Designing a minibinder for a Dyella response regulatory domain-containing protein

The target was a response regulatory domain-containing protein from Dyella.

Target sequence: MMPEWPTIVLVVKEPERAQQIRTQLNEAGLRNMVLTVRCVNELSRLLRTRESRETPHPVGFVIIESHLWRANFSRLNKVRKEGRAPFLPLMVLFDSTVALERFEQARPFLAGGLLAPFTAQGLIRALERLHRQWLATGESDSCTSWRSAVAGWCTADHAASG

Starting minibinder: SIPELTKEVEKKAAKGRKVHQQIVNLKNKLRRTTSKKERKEIKKKIKKLYKKEERRFKEFNKAKKKLKKAKKAAQ

Backbone model:
């Protein structure tokens, strides 16, 4: 009996790059549904459409290319609010360790960084860093819920290795 | 101070993400639930969490505004 996992939305302009990222997610054993949109307008439409359905497959988090995140920084807060998910986590995809380190030092709210290309372990660490900020409040055992909600392949990795 | 205000914004953000996760978890449970009575109860809980999320979001934005003002004053 396997729980259904929330949707991951990938915001990547170029179809070839989106396919490469989807392949990396599949190779990492990710079992979440992955939907690809090409821009922030499409993300907005997707979030509003899925929120209006009575039994939606909820969006757990978004992976977005850094140039799209940067170009739409102020707009993304509005998009999340209009999609009735103002605290929806964003994972920003970087092509350079220097850019990623600068991003992490700025400590942007509601967003974490991920280096591309990534391994399953790199993705898990990035999710744990974002999740750890959440756990710092100490108000619930959200760590187990987070893993259940966003990263089925963490469970598959442990089963495969063990 | 700016460090204290930054911590406050981070605290409000973390509280908001916790509510988001609770909503996601309940929506997943709703998708698996067939009993009309149980589905009504889950929808009621989700509605309450949306109200809580709205309050958390207002608090988060208020903390961000205070931090922005403090950073501008320190220039």
């Amino acid at each position: 009996m396997m729980p259904e996992w929330p949707t991951i939305v990938l915001v990547v302009k170029e179809p070839e790059r989106a396919q490469q990222i989807r392949t990396q997610l599949n190779e990492a054993g990710l079992r979440n549904m992955v939907l690809t949109v090409r821009c922030v307008n499409e993300l907005s439409r997707l979030l509003r459409t899925r929120e209006s359905r009575e039994t939606p497959h909820p969006v757990g988090f978004v992976i977005i290319e850094s140039h799209l995140w940067r170009a739409n920084f102020s707009r993304l807060n509005k998009v999340r609010k209009e999609g009735r998910a103002p605290f929806l986590p964003l994972m920003v995809l970087f092509d350079s360790t220097v850019a990623l380190e600068r991003f992490e030092q700025a400590r942007p709210f509601l967003a974490g960084g991920l280096l591309a290309p990534f391994t399953a372990q790199g993705l898990i660490r990035a999710l744990e860093r974002l999740h750890r900020q959440w756990l710092a409040t100490g108000e619930s055992d959200s760590c187990t819920s987070w893993r259940s909600a966003v990263a089925g392949w963490c469970t598959a990795d442990h089963a495969a290795s063990g | 101070s700016i460090p204290e205000l930054t911590k406050e914004v981070e605290k409000k953000a973390a509280k908001g993400r916790k509510v988001h996760q609770q909503i996601v978890n309940l929506k997943n449970k709703l998708r698996r639930t067939t009993s009309k009575k149980e589905r009504k109860e889950i929808k009621k809980k989700i509605k309450k969490l949306y109200k809580k999320e709205e309050r958390r979001f207002k608090e988060f934005n208020k903390a961000k505004k205070k931090l922005k003002k403090a950073k501008k004053a320190a220039q």

All structures here were computed, and every verdict on binding comes from a prediction about the interface, not from a measurement.

Trial 1. The replacement A13D, in the binder's first helix, brought a large predicted loss. The original alanine only grazed the target's F87 and L110, and with aspartate the binder could no longer be placed with confidence. A charged group probably sat poorly beside these two nonpolar side chains, where it would give up water without finding a partner. The starting design remained the baseline.

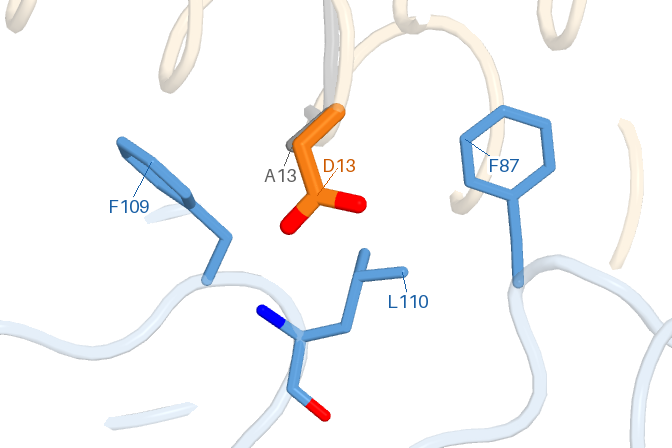
A13D laid onto the earlier pose near the target's F87, F109 and L110, with the old side chain gray, the new one orange and target residues blue. Only one of the repeated predictions is pictured each time, with dashes for its possible hydrogen bonds; the discussion ignores those that don't recur across predictions.

Trial 2. F57Y, in the second helix, gave a predicted gain. The phenylalanine had rested against P86 and F87 in a target loop. Tyrosine kept both contacts and also reached the target's K81. Its hydroxyl may have suited the polar edge of this patch while the ring continued to cover the nonpolar part. This design became the baseline.

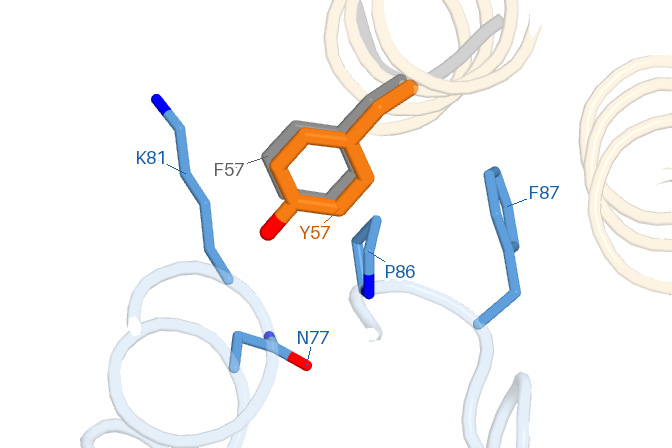
F57Y with the target's N77, K81, P86 and F87.

Trial 3. Together, R17E, N28D and Y57L produced a large predicted loss. In the baseline, R17 lay against the target's P89 and W134, N28 hydrogen-bonded to the backbone of its E4, and Y57 covered its K81, P86 and F87. The variant had no reliable pose. New negative charges near nonpolar or acidic surface could have hurt, as could the missing ring, but their effects could not be separated. None was kept.

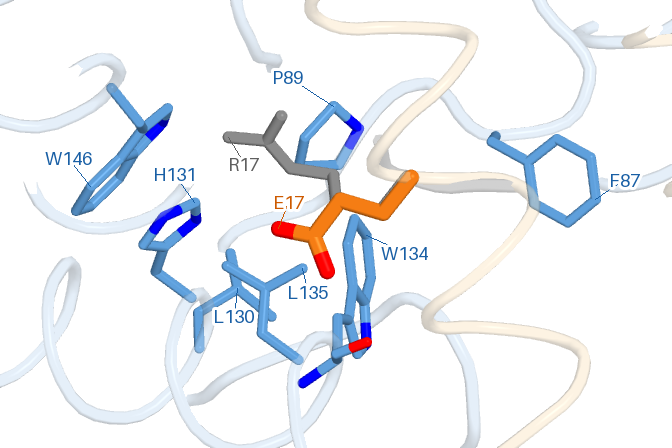
R17E laid onto the earlier pose, with target residues including F87, P89, L130 and W134.

Trial 4. Combining K11Y, E53L and F60V led to a large predicted loss, and the baseline stood. K11 had touched the target's T137, E53 its P86 and F87, and F60 its F87, F109 and L110. No trustworthy pose emerged for the variant. Shrinking F60 to valine plausibly left that hydrophobic cluster uncovered, although either of the other replacements might have contributed.

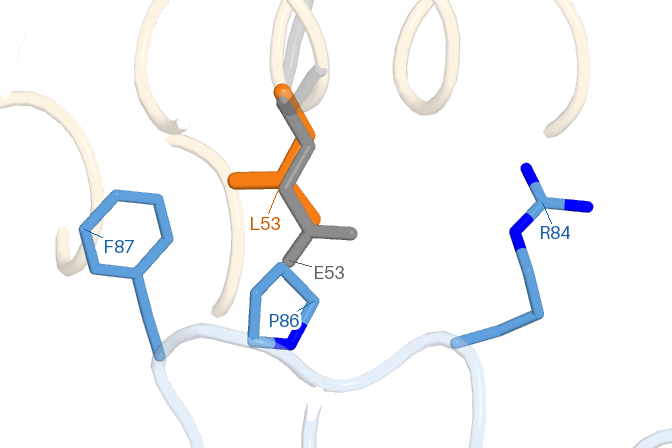
E53L laid onto the earlier pose beside the target's R84, P86 and F87.

Trial 5. N28L, in the first helix, yielded a large predicted gain. Asparagine had touched the target's P58 and hydrogen-bonded to the backbone of E4. Leucine gave up that bond but packed against the target's E4, W5, P6 and P58, while the binder's R31 gained a hydrogen bond to the backbone of target T55. Covering this tryptophan and proline surface was apparently worth more than the polar contact. L28 joined the baseline.

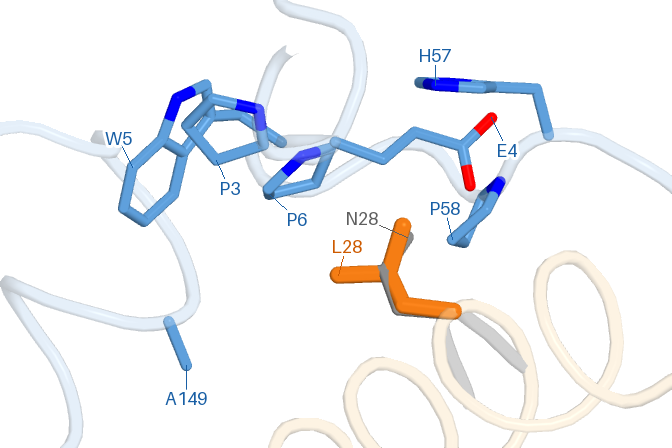
N28L among target residues including E4, W5, P6 and P58.

Trial 6. With E10M, in the first helix, predicted binding was essentially unchanged. Glutamate had formed a salt bridge with the target's R107 and leaned on its F109. Methionine kept only the F109 contact. Either the salt bridge was worth little, as is common for charge pairs exposed to water, or nonpolar packing made up for it. The baseline retained E10.

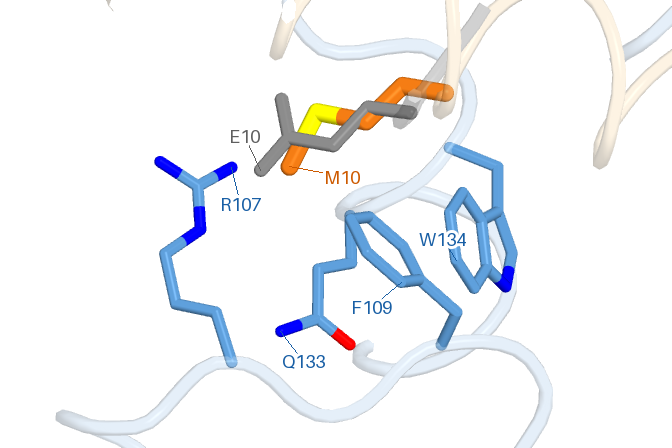
E10M with the target's R107, F109, Q133 and W134.

Trial 7. G16P resulted in a large predicted loss and was dropped. The glycine, within the first helix, just brushed the target's F87, and the proline variant had no dependable placement. Proline cannot donate the backbone hydrogen bond that a helix needs, and it also adds bulk where glycine has none. Either distortion or crowding could have been responsible.

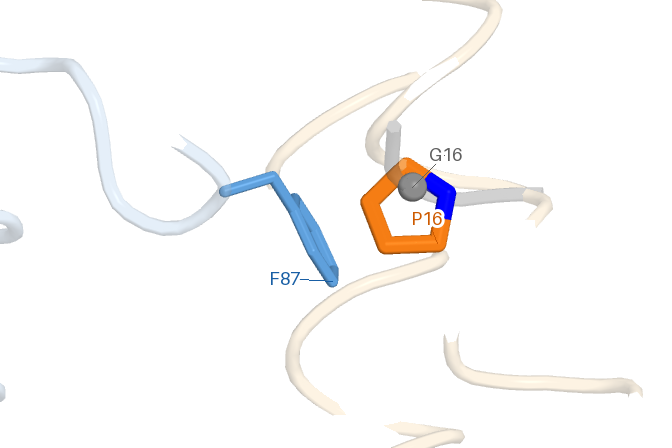
G16P laid onto the earlier pose next to the target's F87.

Trial 8. The combination of G16H, Y50H and E53Q came out as a large predicted loss. Beforehand, G16 and E53 both lay by the target's F87, while Y50 hydrogen-bonded to its E51 and rested on its R84. The variant's pose was uncertain. Histidine might have crowded position 16 or fallen short of E51 from position 50, but no single replacement could be blamed. The baseline was unchanged.

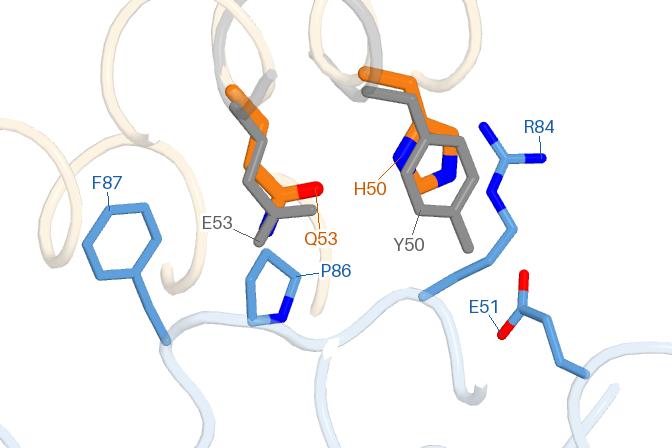
E53Q and Y50H laid onto the earlier pose with the target's E51, R84, P86 and F87.

Trial 9. L28T, Y50R and E53F jointly caused a large predicted loss, so none was carried forward. They altered the binder residues facing the target's W5 and P6 patch, its E51 and R84, and its P86 and F87, respectively. No convincing pose remained. Threonine probably covered less than leucine, and arginine would have brought positive charge near the target's R84, though neither idea was tested alone.

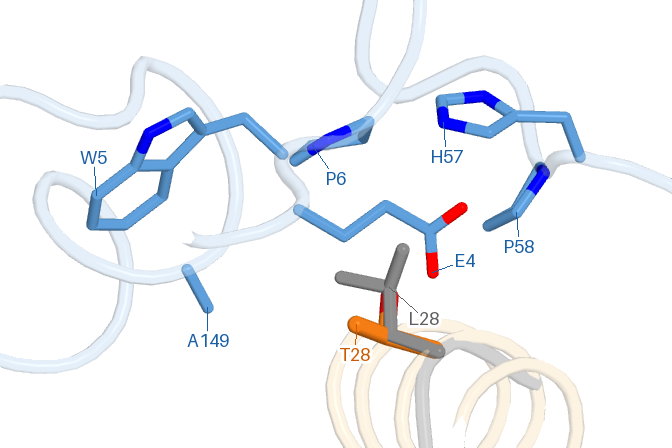
L28T laid onto the earlier pose, with target residues including E4, W5, P6 and P58.

Trial 10. E10Q, R17Y and Q21Y, all in the first helix, delivered a predicted gain. Q10 lost the salt bridge to the target's R107, kept F109 and added W134. Y17 retained the arginine's contacts with target P89, L110 and W134 and extended to F87 and L130. Where Q21 had packed only on the target's W146, Y21 also met G60, P89, H131 and A149, hydrogen-bonding to H131 and the G60 backbone. The binder's K18 picked up target S142 as well. The rings seemed to fill a largely nonpolar surface better than the flexible polar chains had, but the gain belonged to the set. All three entered the baseline.

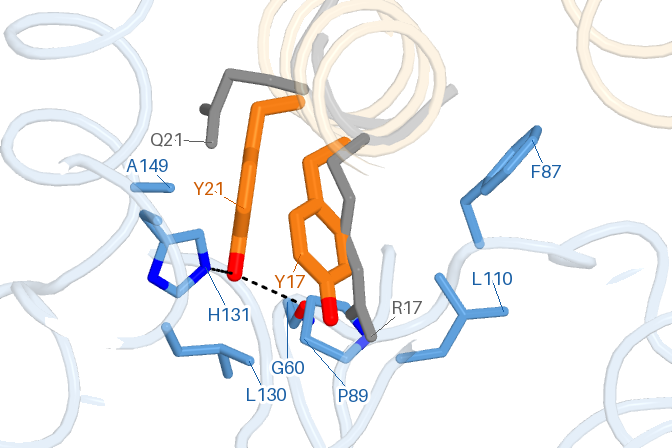
R17Y and Q21Y with the target's G60, F87, P89, L110, L130, H131 and A149.

Trial 11. Y17F made no appreciable difference to predicted binding. Phenylalanine still packed against the target's P89, L110 and L130, but no longer against F87 and W134, and the binder's K18 lost target S142. The tyrosine hydroxyl therefore looked dispensable, with the ring probably doing the useful work. Y17 stayed in the baseline.

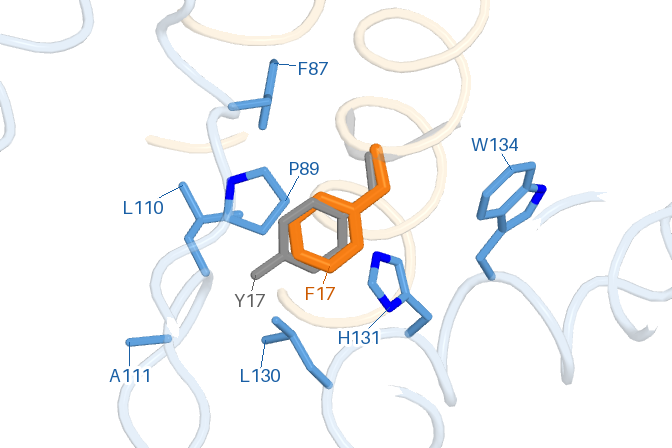
Y17F with target residues including F87, P89, L110, L130 and W134.

Trial 12. A large predicted loss followed G16N. Asparagine packed against the target's F87, which glycine had only skimmed, and the binder's A14 and Y17 gained contacts with target Q133 and H131. These additions did not explain the result. Given the earlier proline and histidine variants, one reading was that a side chain here disturbed the close approach of the helix to F87. Glycine was retained.

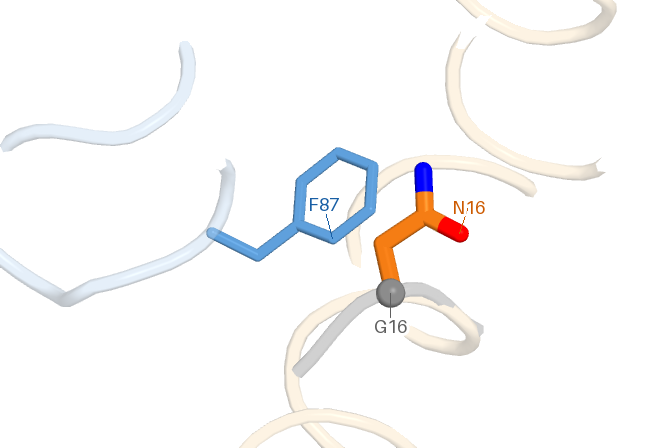
G16N beside the target's F87.

Trial 13. G16L registered a large predicted loss, leaving the baseline as it was. Glycine's light touch on the target's F87 gave way to a complex that could not be modelled reliably. Leucine favors helices and usually pairs well with phenylalanine, so neither helix breaking nor polarity could account for every result at this position. Lack of room was the simplest shared explanation.

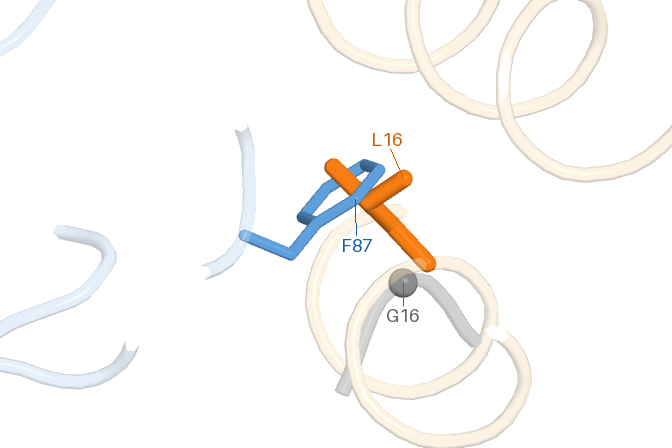
G16L laid onto the earlier pose by the target's F87.

Trial 14. Predicted binding held steady with K12L, in the first helix. Lysine and leucine alike made only glancing contact with the target's F87, and the binder's K18 lost its contact with target S142. Position 12 seemed too peripheral for a hydrophobic side chain to bury much surface. The replacement was not kept.

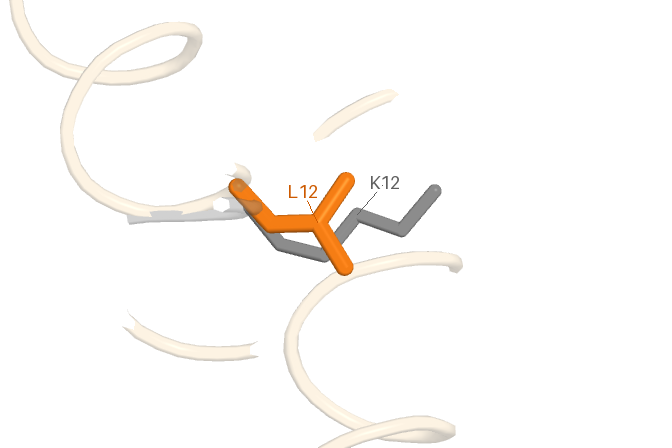
K12L, with no target residue close enough to be drawn.

Trial 15. A13W, K18E and E53K amounted to a large predicted loss. Tryptophan packed on the target's F87, L110 and W134, going well beyond alanine's faint contacts. K53 kept target P86 and F87 and added a hydrogen bond to the R84 backbone. However, E18 had no lasting contact, and the binder's L67 came away from target F109. The bulky tryptophan may have shifted the helices, or E18 may have been repelled by the target's acidic E139. The cause stayed unresolved, and the baseline stood.

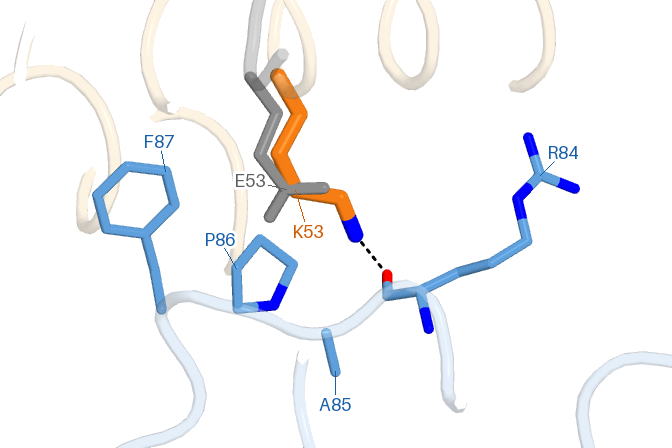
E53K with the target's R84, A85, P86 and F87.

Trial 16. L30A, in the first helix, left predicted binding about level. Leucine had packed against the target's T55, which alanine scarcely reached. Elsewhere, the binder's K43 gained a hydrogen bond to the backbone of target E54, and K18 lost target S142. The leucine's contact with this loop appeared minor or easily compensated. The baseline kept L30.

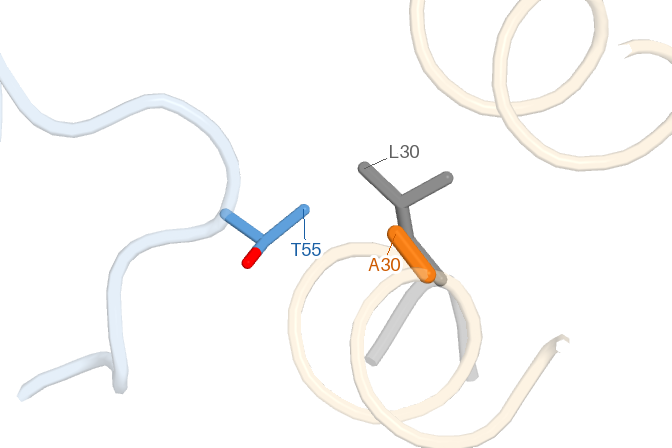
L30A next to the target's T55.

Trial 17. Q10Y gave neither a predicted gain nor a loss and was not adopted. Glutamine had touched the target's F109 and W134. Tyrosine packed on R107, F109 and Q133 and hydrogen-bonded to R107, while the binder's Y21 lost its packing on target G60 and K18 lost S142. The new contacts may have been worth little, or offset by those given up.

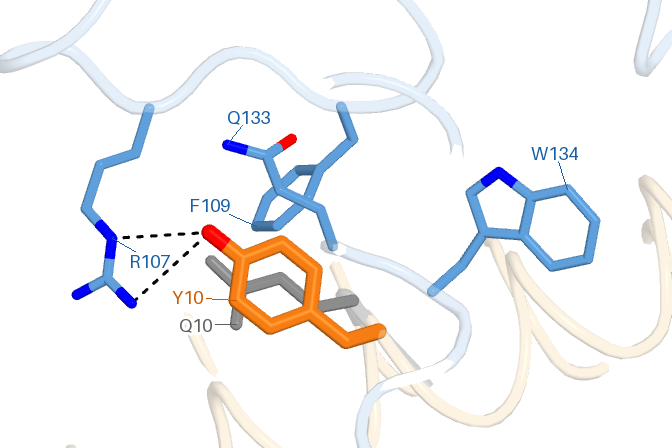
Q10Y with the target's R107, F109, Q133 and W134.

Trial 18. Q10E, a return to the starting residue, had no clear effect on predicted binding, and Q10 remained. Glutamate restored the salt bridge with the target's R107 and kept F109, while contact with W134 disappeared, as did that between binder K18 and target S142. This reversal suggested that the gain in trial 10 came from R17Y, Q21Y or both.

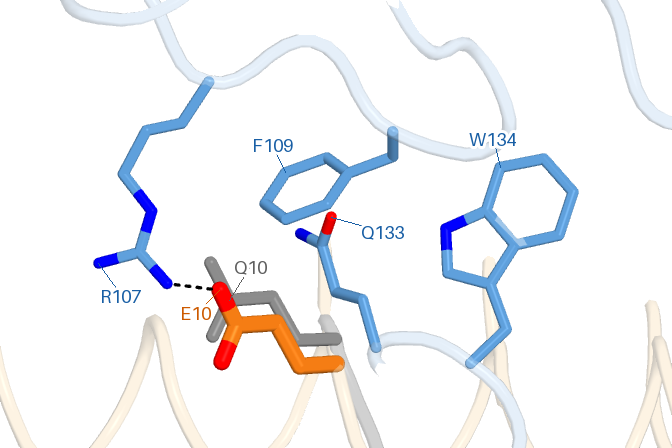
Q10E with the target's R107, F109, Q133 and W134.

The best design was the baseline set in trial 10. It carried E10Q, R17Y, Q21Y, N28L and F57Y, had a confidently modelled interface, and showed a large predicted gain over the start.

Final minibinder: SIPELTKEVQKKAAKGYKVHYQIVNLKLKLRRTTSKKERKEIKKKIKKLYKKEERRYKEFNKAKKKLKKAKKAAQ

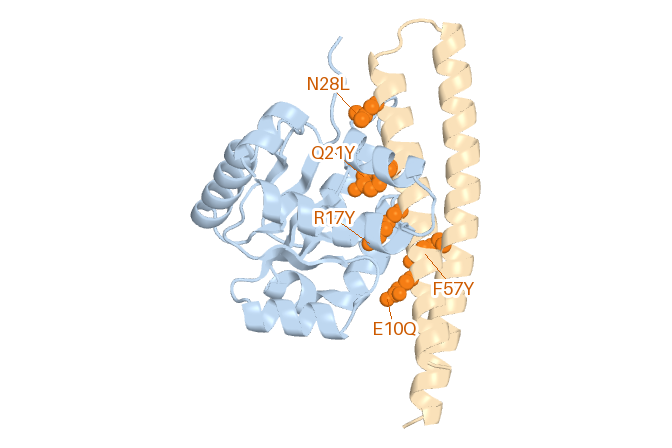
The final complex, with the target pale blue, the binder pale orange and the side chains that differ from the start as orange spheres.

For this target, the predictions favored broad nonpolar coverage with a few well-placed hydrogen bonds. The clearest preference was leucine at binder position 28, against the target's W5, P6 and P58. Aromatic residues at 17 and 21 were favored as a pair: tyrosine or phenylalanine at 17 against target P89, L110 and L130, and tyrosine at 21, bonding to target H131 and the G60 backbone. On the second helix, tyrosine was preferred to phenylalanine at 57, over target P86 and F87, although its contact with K81 was absent from the final model.

The binder's F60 covered target F87, F109 and L110, its E53 lay on P86 and F87, and its Y50 bonded to E51. These were changed only in combinations, all predicted losses, so keeping them was prudent but their individual value was unknown. Binder K27, R31 and K43 formed salt bridges with target E51, E4 and E54 and were never varied. Positions 10, 12 and 30 tolerated the replacements tried.

Above all, the predictions favored staying small near the target's F87, with glycine at binder position 16 and alanine at 13. The things to avoid were a larger side chain at 16, aspartate and possibly bulk at 13, and a return to a small polar residue at 28.